# Nanobody mutations against a DUF1353 protein

The starting design is a 118-residue nanobody that lays its framework and CDR loops against a mostly helical, hydrophobic face of a DUF1353 domain-containing protein from Desulfovibrionaceae.

Target: MNLIAPESYLVASQAERAAVVNGCGPGGWRVDLIPDHLCGLDISEACNIHDWQYHEGKDRQAADVTLYLNLCIVVLCHGGPLEPLRLGAALVMYRAVRECGARFFGAQR

Starting nanobody: QVQLVESGGGLVQAGGSLRLSCVVSGSISGINVVGWYRQAPGKQRELVAAITSDGTTFYVDSVKGRFTISKDNAKKTVYLQMNSLKPEDTADYFCNLLDLDSGTPGVWGQGTQVTVSS

The nanobody's Tyr37, Gln44, Leu47 and Trp108 cover target Ile73, Leu76 and Cys77. Its Val33 and Phe58 meet target Leu69, and CDR3 lies over target Tyr68 and Cys72. Numbering is sequential along each chain. All structures are models, and effects on binding are predicted from them, not measured. Each mutant is made from the parent, the best design so far.

1. L98F/D99N changes CDR3, where Leu98 rests on target Cys72 and Leu76 and Asp99 grazes target Tyr68. The mutant ranks level with the parent. Phe98 only brushes Cys72, so the larger ring seems to add no useful packing.

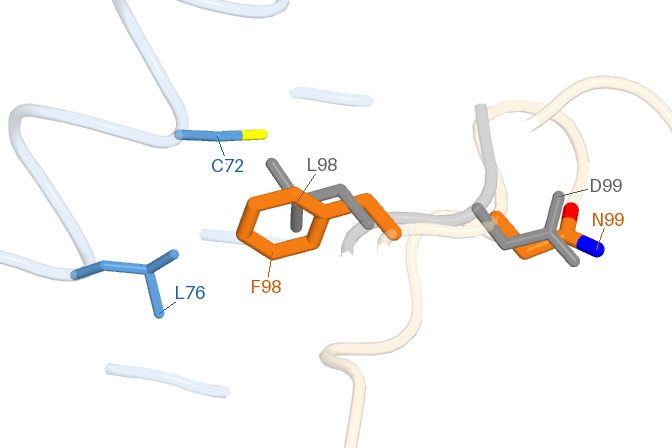
L98F/D99N beside target Cys72 and Leu76, with old side chains gray, new ones orange and target residues blue. The close-ups each come from a single predicted structure, whose polar contacts are dashed; the text follows the consensus of the predictions, so the two can differ.

2. G103A adds a methyl group to a CDR3 glycine that skims target Tyr68 and Leu91. The prediction hardly moves. Ala103 has only marginal contact with Leu91 and may be too short to bury it.

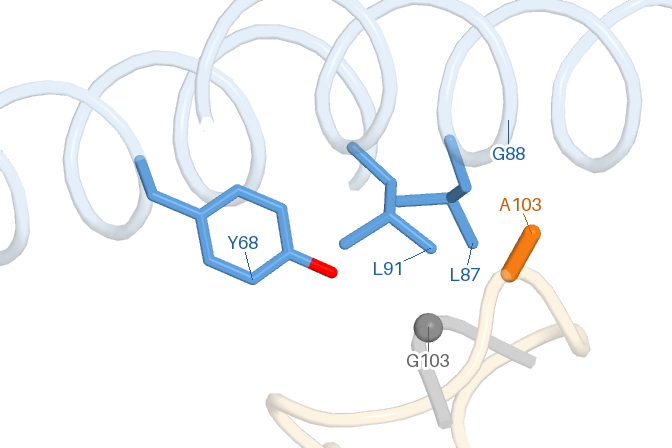
G103A with target Tyr68, Leu87, Gly88 and Leu91.

3. D101T/G106A alters CDR3 residues in faint contact with target Arg95 and Leu87, respectively. The ranking is essentially unchanged. Thr101 hydrogen-bonds to Arg95 through its backbone and Ala106 stays peripheral, with no evident net benefit.

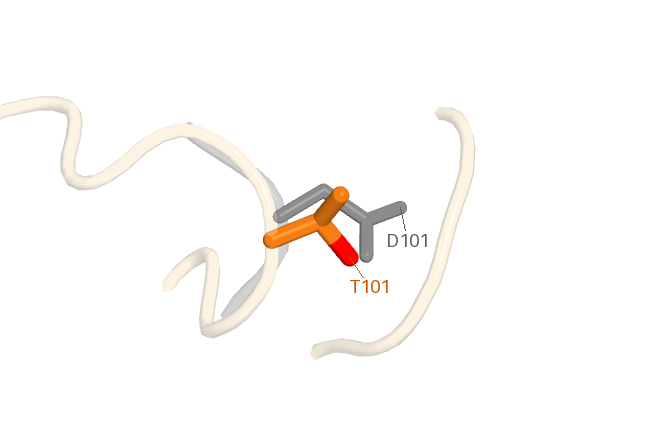
D101T, with no target residue near enough to draw.

4. L98Y puts a phenol in place of the leucine lying against target Cys72 and Leu76. It ranks far worse. The nanobody has no reliable modelled pose, so contacts cannot explain the result.

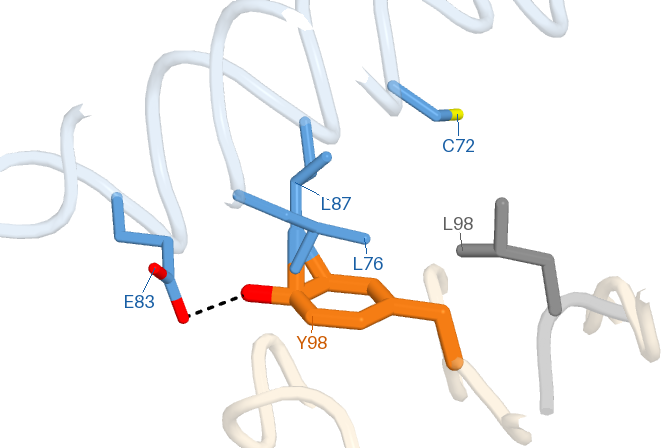
L98Y with target Cys72, Leu76, Glu83 and Leu87.

5. S102V/G103P replaces CDR3's Ser102, which grazes target Leu91 and Arg95, and the glycine near target Tyr68 and Leu91. Mutant and parent come out about even. Pro103 settles on Leu91, but the nanobody's Leu98 leaves target Leu76, perhaps cancelling the gain.

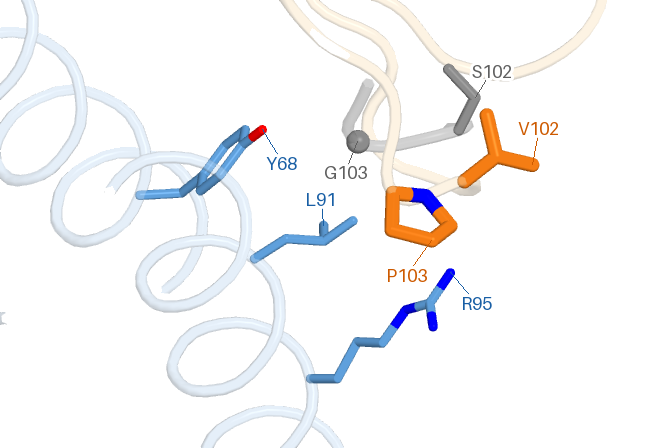
S102V/G103P near target Tyr68, Leu91 and Arg95.

6. F58M exchanges the CDR2 ring on target Ile4 and Leu69 for a flexible chain. Predicted stability stays about the same. Met58 reaches the same partners, suggesting that a long hydrophobic side chain can stand in for the ring.

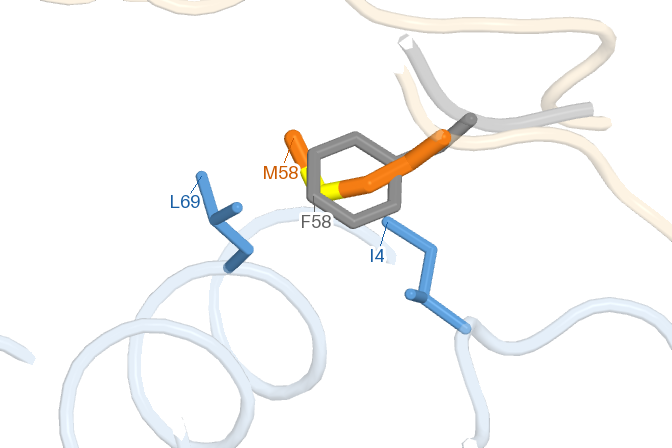
F58M beside target Ile4 and Leu69.

7. L98R/L100I changes the CDR3 leucines, Leu98 on target Cys72 and Leu76 and Leu100 on target Tyr68. The pair comes out far behind in the prediction, and no dependable pose emerges. Burying a charge on this nonpolar patch is a plausible cause, though neither mutation is tested alone.

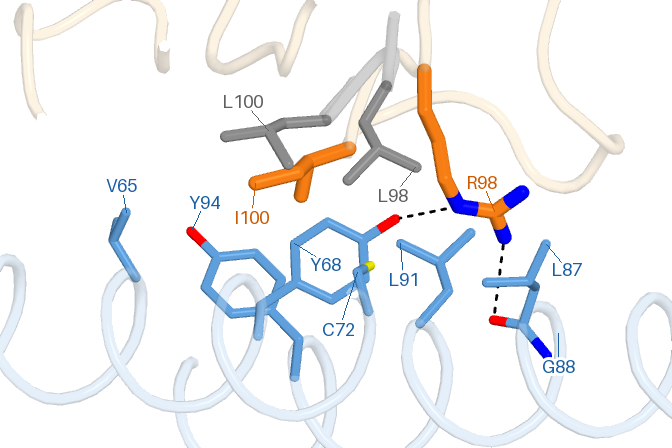
L98R/L100I with target residues including Tyr68, Cys72 and Leu91.

8. S102T adds a methyl group to the serine at the edge of target Leu91 and Arg95. It ranks better and becomes the parent. Thr102 itself only grazes Leu91, but the nanobody's Leu100 gains a backbone hydrogen bond to target Tyr68, and its Pro105 meets target Leu76 and Leu87. The branched residue probably helps by shaping CDR3, even as some framework contacts lapse.

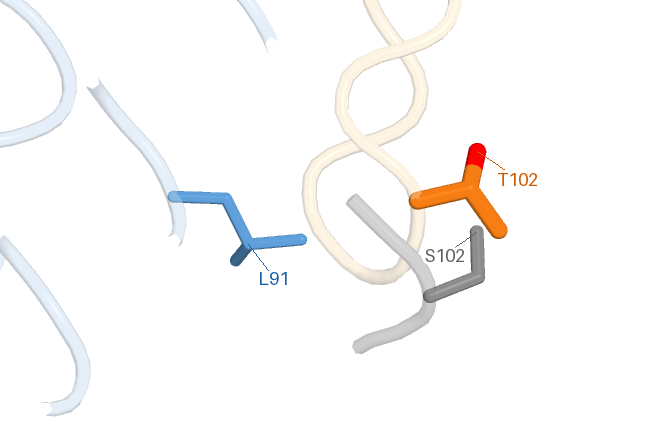
S102T beside target Leu91.

9. G103R gives a long, charged side chain to the glycine skimming target Tyr68, Leu87 and Leu91. This is predicted to destabilize the complex. Arg103 lies on Leu91, but CDR3 loses its backbone bond to Tyr68 and its Pro105 leaves target Leu76, which may outweigh the added contact.

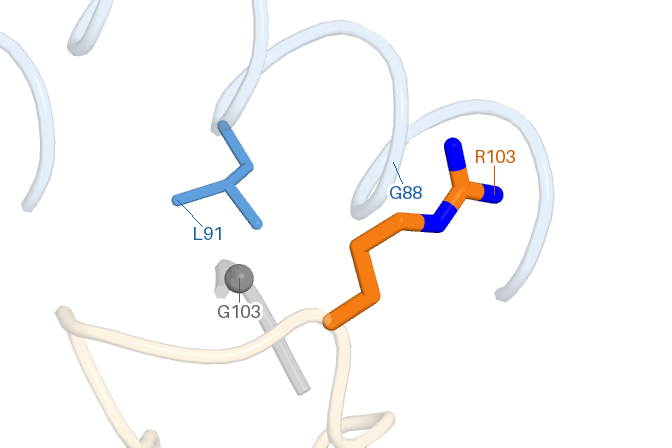
G103R near target Gly88 and Leu91, with the parent laid onto the new pose.

10. T102P/P105W replaces the threonine brushing target Leu91 and the proline seated on target Leu76 and Leu87. The mutant ranks far worse. Trp105 hydrogen-bonds to target Tyr68 and covers Leu87, Gly88 and Leu91, yet the pose shifts and the nanobody's Leu100 loses its bond to Tyr68. Relocating a proline while adding bulk may distort the loop.

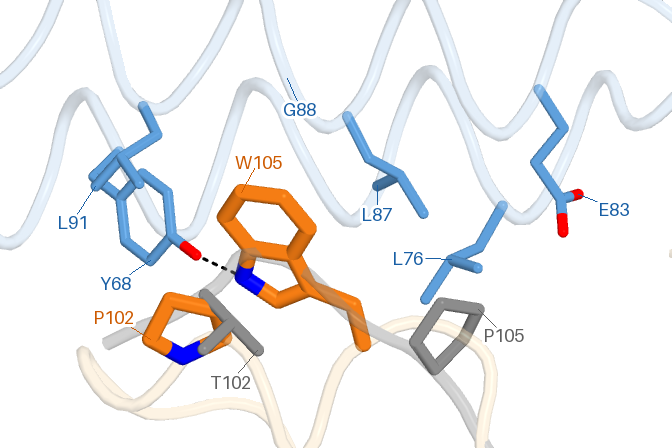
T102P/P105W with target residues including Tyr68, Leu76, Leu87 and Leu91.

11. L100F/D101S changes Leu100, now against target Tyr68 and Leu69, and Asp101, whose backbone bonds to target Arg95. In the prediction it falls behind the parent. Ser101 keeps that bond, whereas Phe100 trades Leu69 for target Val65 and loses the backbone bond to Tyr68. The ring may fit poorly, but its effect is not isolated.

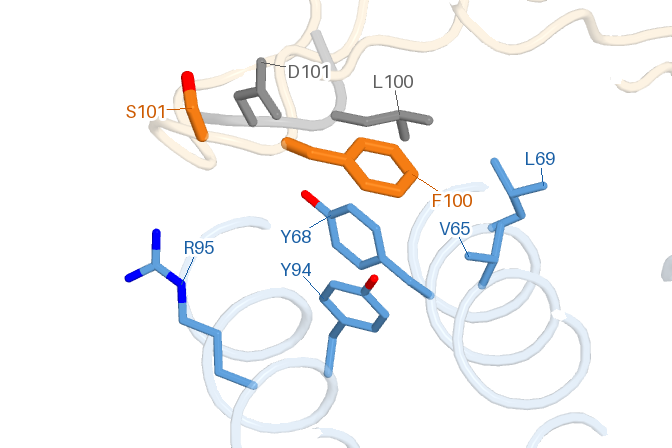
L100F/D101S with target Val65, Tyr68, Leu69, Tyr94 and Arg95.

12. F58V/T102Y shrinks the residue on target Ile4 and Leu69 and enlarges the one near target Leu91. It ranks worse. In a shifted pose, Val58 reaches only Ile4 and Tyr102 finds no lasting partner. Lost reach in CDR2 and a reshaped CDR3 could both contribute.

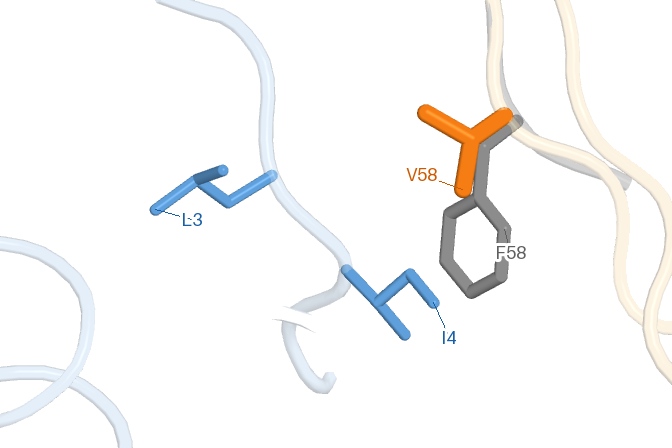
F58V near target Leu3 and Ile4, with the parent laid onto the new pose.

13. F58L/L98F swaps the side chains of Phe58, on target Ile4 and Leu69, and Leu98, on target Cys72. The swap is predicted to destabilize the complex greatly. Phe98 keeps Cys72, but Leu58 loses Leu69 and the nanobody's Pro105 leaves target Leu76. These modest losses do not fully explain so large a drop.

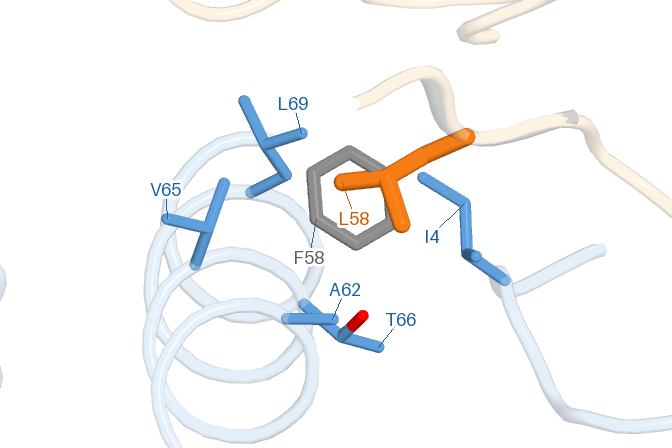
F58L near target Ile4, Val65 and Leu69, with the parent laid onto the new pose.

14. L100V shortens the leucine that rests on target Tyr68 and Leu69. The mutant comes out behind in the prediction. Val100 touches target Tyr68 and Tyr94 without the backbone bond, and the nanobody's Pro105 lifts off target Leu76 and Leu87. Leucine's length seems to help seat the loop.

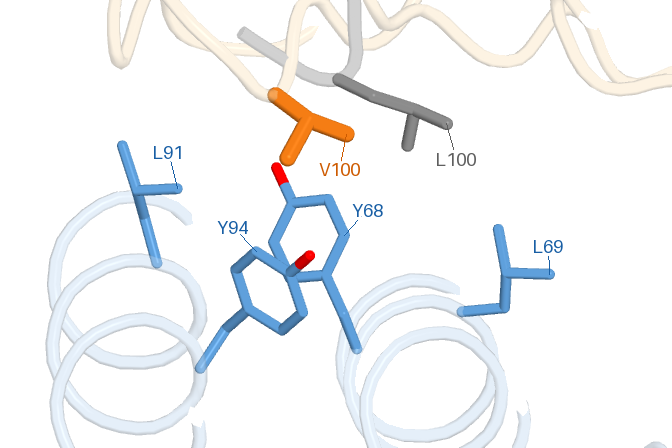
L100V with target Tyr68, Leu69, Leu91 and Tyr94.

15. F58Y/L98V adds a hydroxyl to the ring on target Ile4 and Leu69 and trims the leucine on target Cys72. The pair ranks better and is carried forward. The pose shifts, placing Tyr58 on target Val65 and Leu69 and Val98 on target Tyr68 and Leu91, while framework Tyr37 regains target Leu76. This new seating is the likely benefit, and neither mutation can be credited alone.

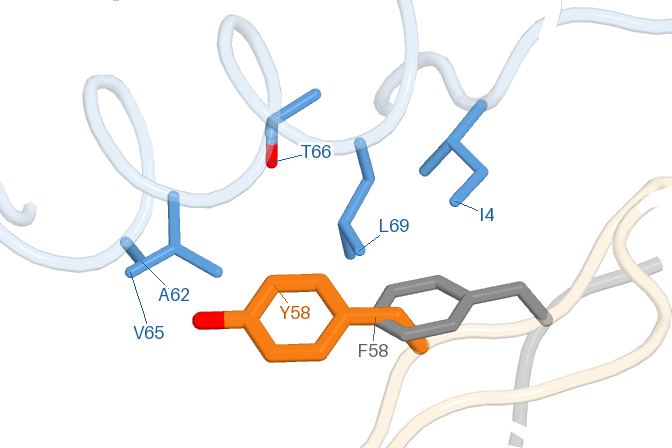
F58Y with target Ile4, Ala62, Val65, Thr66 and Leu69.

16. Y58K/L100W replaces the tyrosine on target Val65 and Leu69 and the leucine now on target Tyr68 and Tyr94. The prediction puts it far behind. The nanobody moves, leaving Lys58 against target Ile4 and Trp100 against Val65 and Tyr68. Weaker CDR2 packing and excess bulk in CDR3 are both plausible causes.

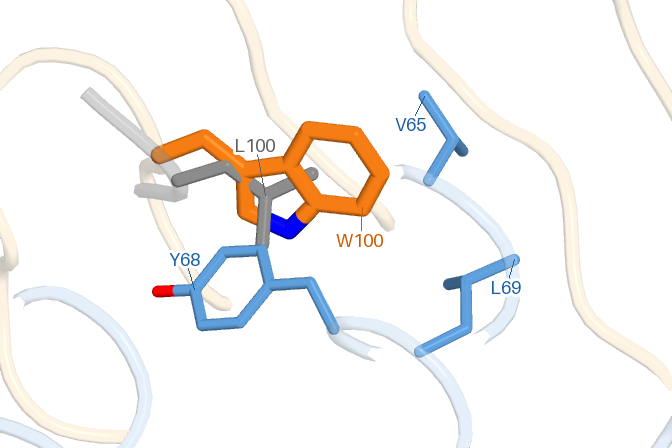
L100W near target Val65, Tyr68 and Leu69, with the parent laid onto the new pose.

17. V98Q/G103L changes the valine on target Tyr68 and Leu91 and the glycine just reaching Leu91. It is predicted to stabilize the complex and becomes the parent. Gln98 keeps valine's partners and hydrogen-bonds to Tyr68, Leu103 covers target Leu91 and Val92, and the nanobody's Leu100 gains a backbone bond to target Arg95. Both the polar bonds and the added hydrophobic burial may help.

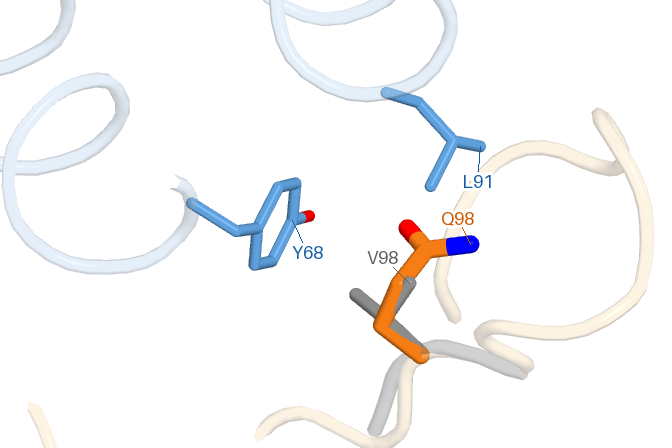
V98Q beside target Tyr68 and Leu91.

18. T52H puts an imidazole in CDR2, where threonine leans on target Val65. There is little difference in rank, and the parent stays. His52 only skims target Gln61 and Val65, suggesting that close packing here is dispensable.

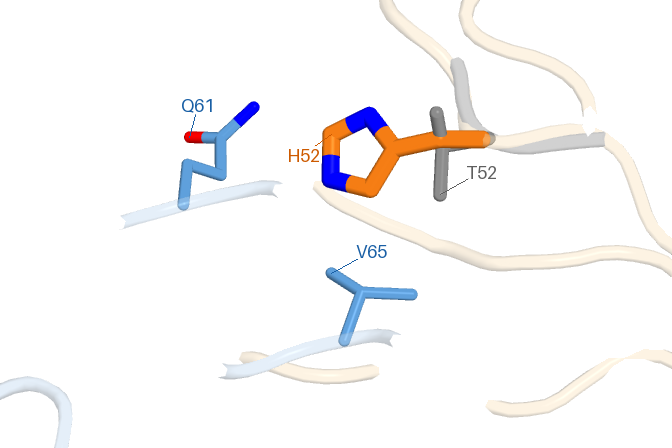
T52H near target Gln61 and Val65.

19. L100Y/L103P replaces Leu100, on target Tyr68 and Tyr94 and bonded to Arg95, and Leu103, on target Leu91 and Val92. It ranks far worse. Tyr100 contacts target Val65 and Tyr68 but gives up Tyr94 and Arg95, while Pro103 keeps only Leu91. CDR3 probably loses much of its hold on that helix.

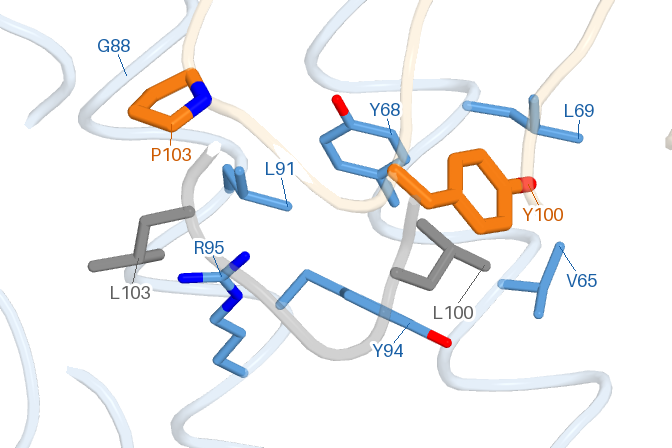
L100Y/L103P with target residues including Val65, Tyr68, Leu91, Tyr94 and Arg95.

The best design is mutant 17, which carries F58Y/L98Q/S102T/G103L relative to the start. It ranks far better than the starting nanobody, and its interface is predicted with confidence.

Final nanobody: QVQLVESGGGLVQAGGSLRLSCVVSGSISGINVVGWYRQAPGKQRELVAAITSDGTTYYVDSVKGRFTISKDNAKKTVYLQMNSLKPEDTADYFCNLQDLDTLTPGVWGQGTQVTVSS

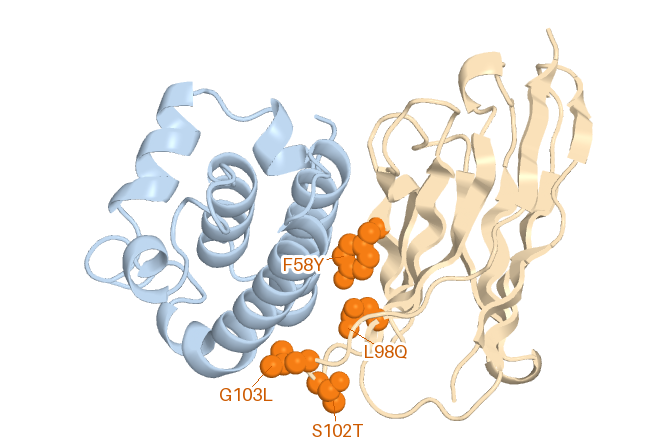
The final complex, with the target pale blue, the nanobody pale orange and side chains that differ from the start as orange spheres.

Against this target, the predictions favor broad hydrophobic coverage with well-placed polar bonds. The nanobody's framework Tyr37 and Leu47 cover target Leu76, Leu69 and Ile73. Position 58 suits an aromatic or long hydrophobic side chain that reaches target Leu69, with tyrosine in the best design.

In CDR3, the favored combination is Gln98 bonding to target Tyr68, Leu100 against target Tyr68 and Tyr94, and Leu103 over target Leu91 and Val92. Thr102 appears to support the loop's shape. Asp101 forms a salt bridge with target Arg95, although an earlier parent tolerates threonine there.

The predictions disfavor tyrosine at nanobody position 98, valine at 100 and arginine at 103. Other warnings come only from paired mutations and are less certain: aromatics at 100, arginine at 98, valine, leucine or lysine at 58, and proline at 102 with tryptophan at 105. Every mutant that replaces Leu100 ranks worse than its parent, so the predictions favor keeping it.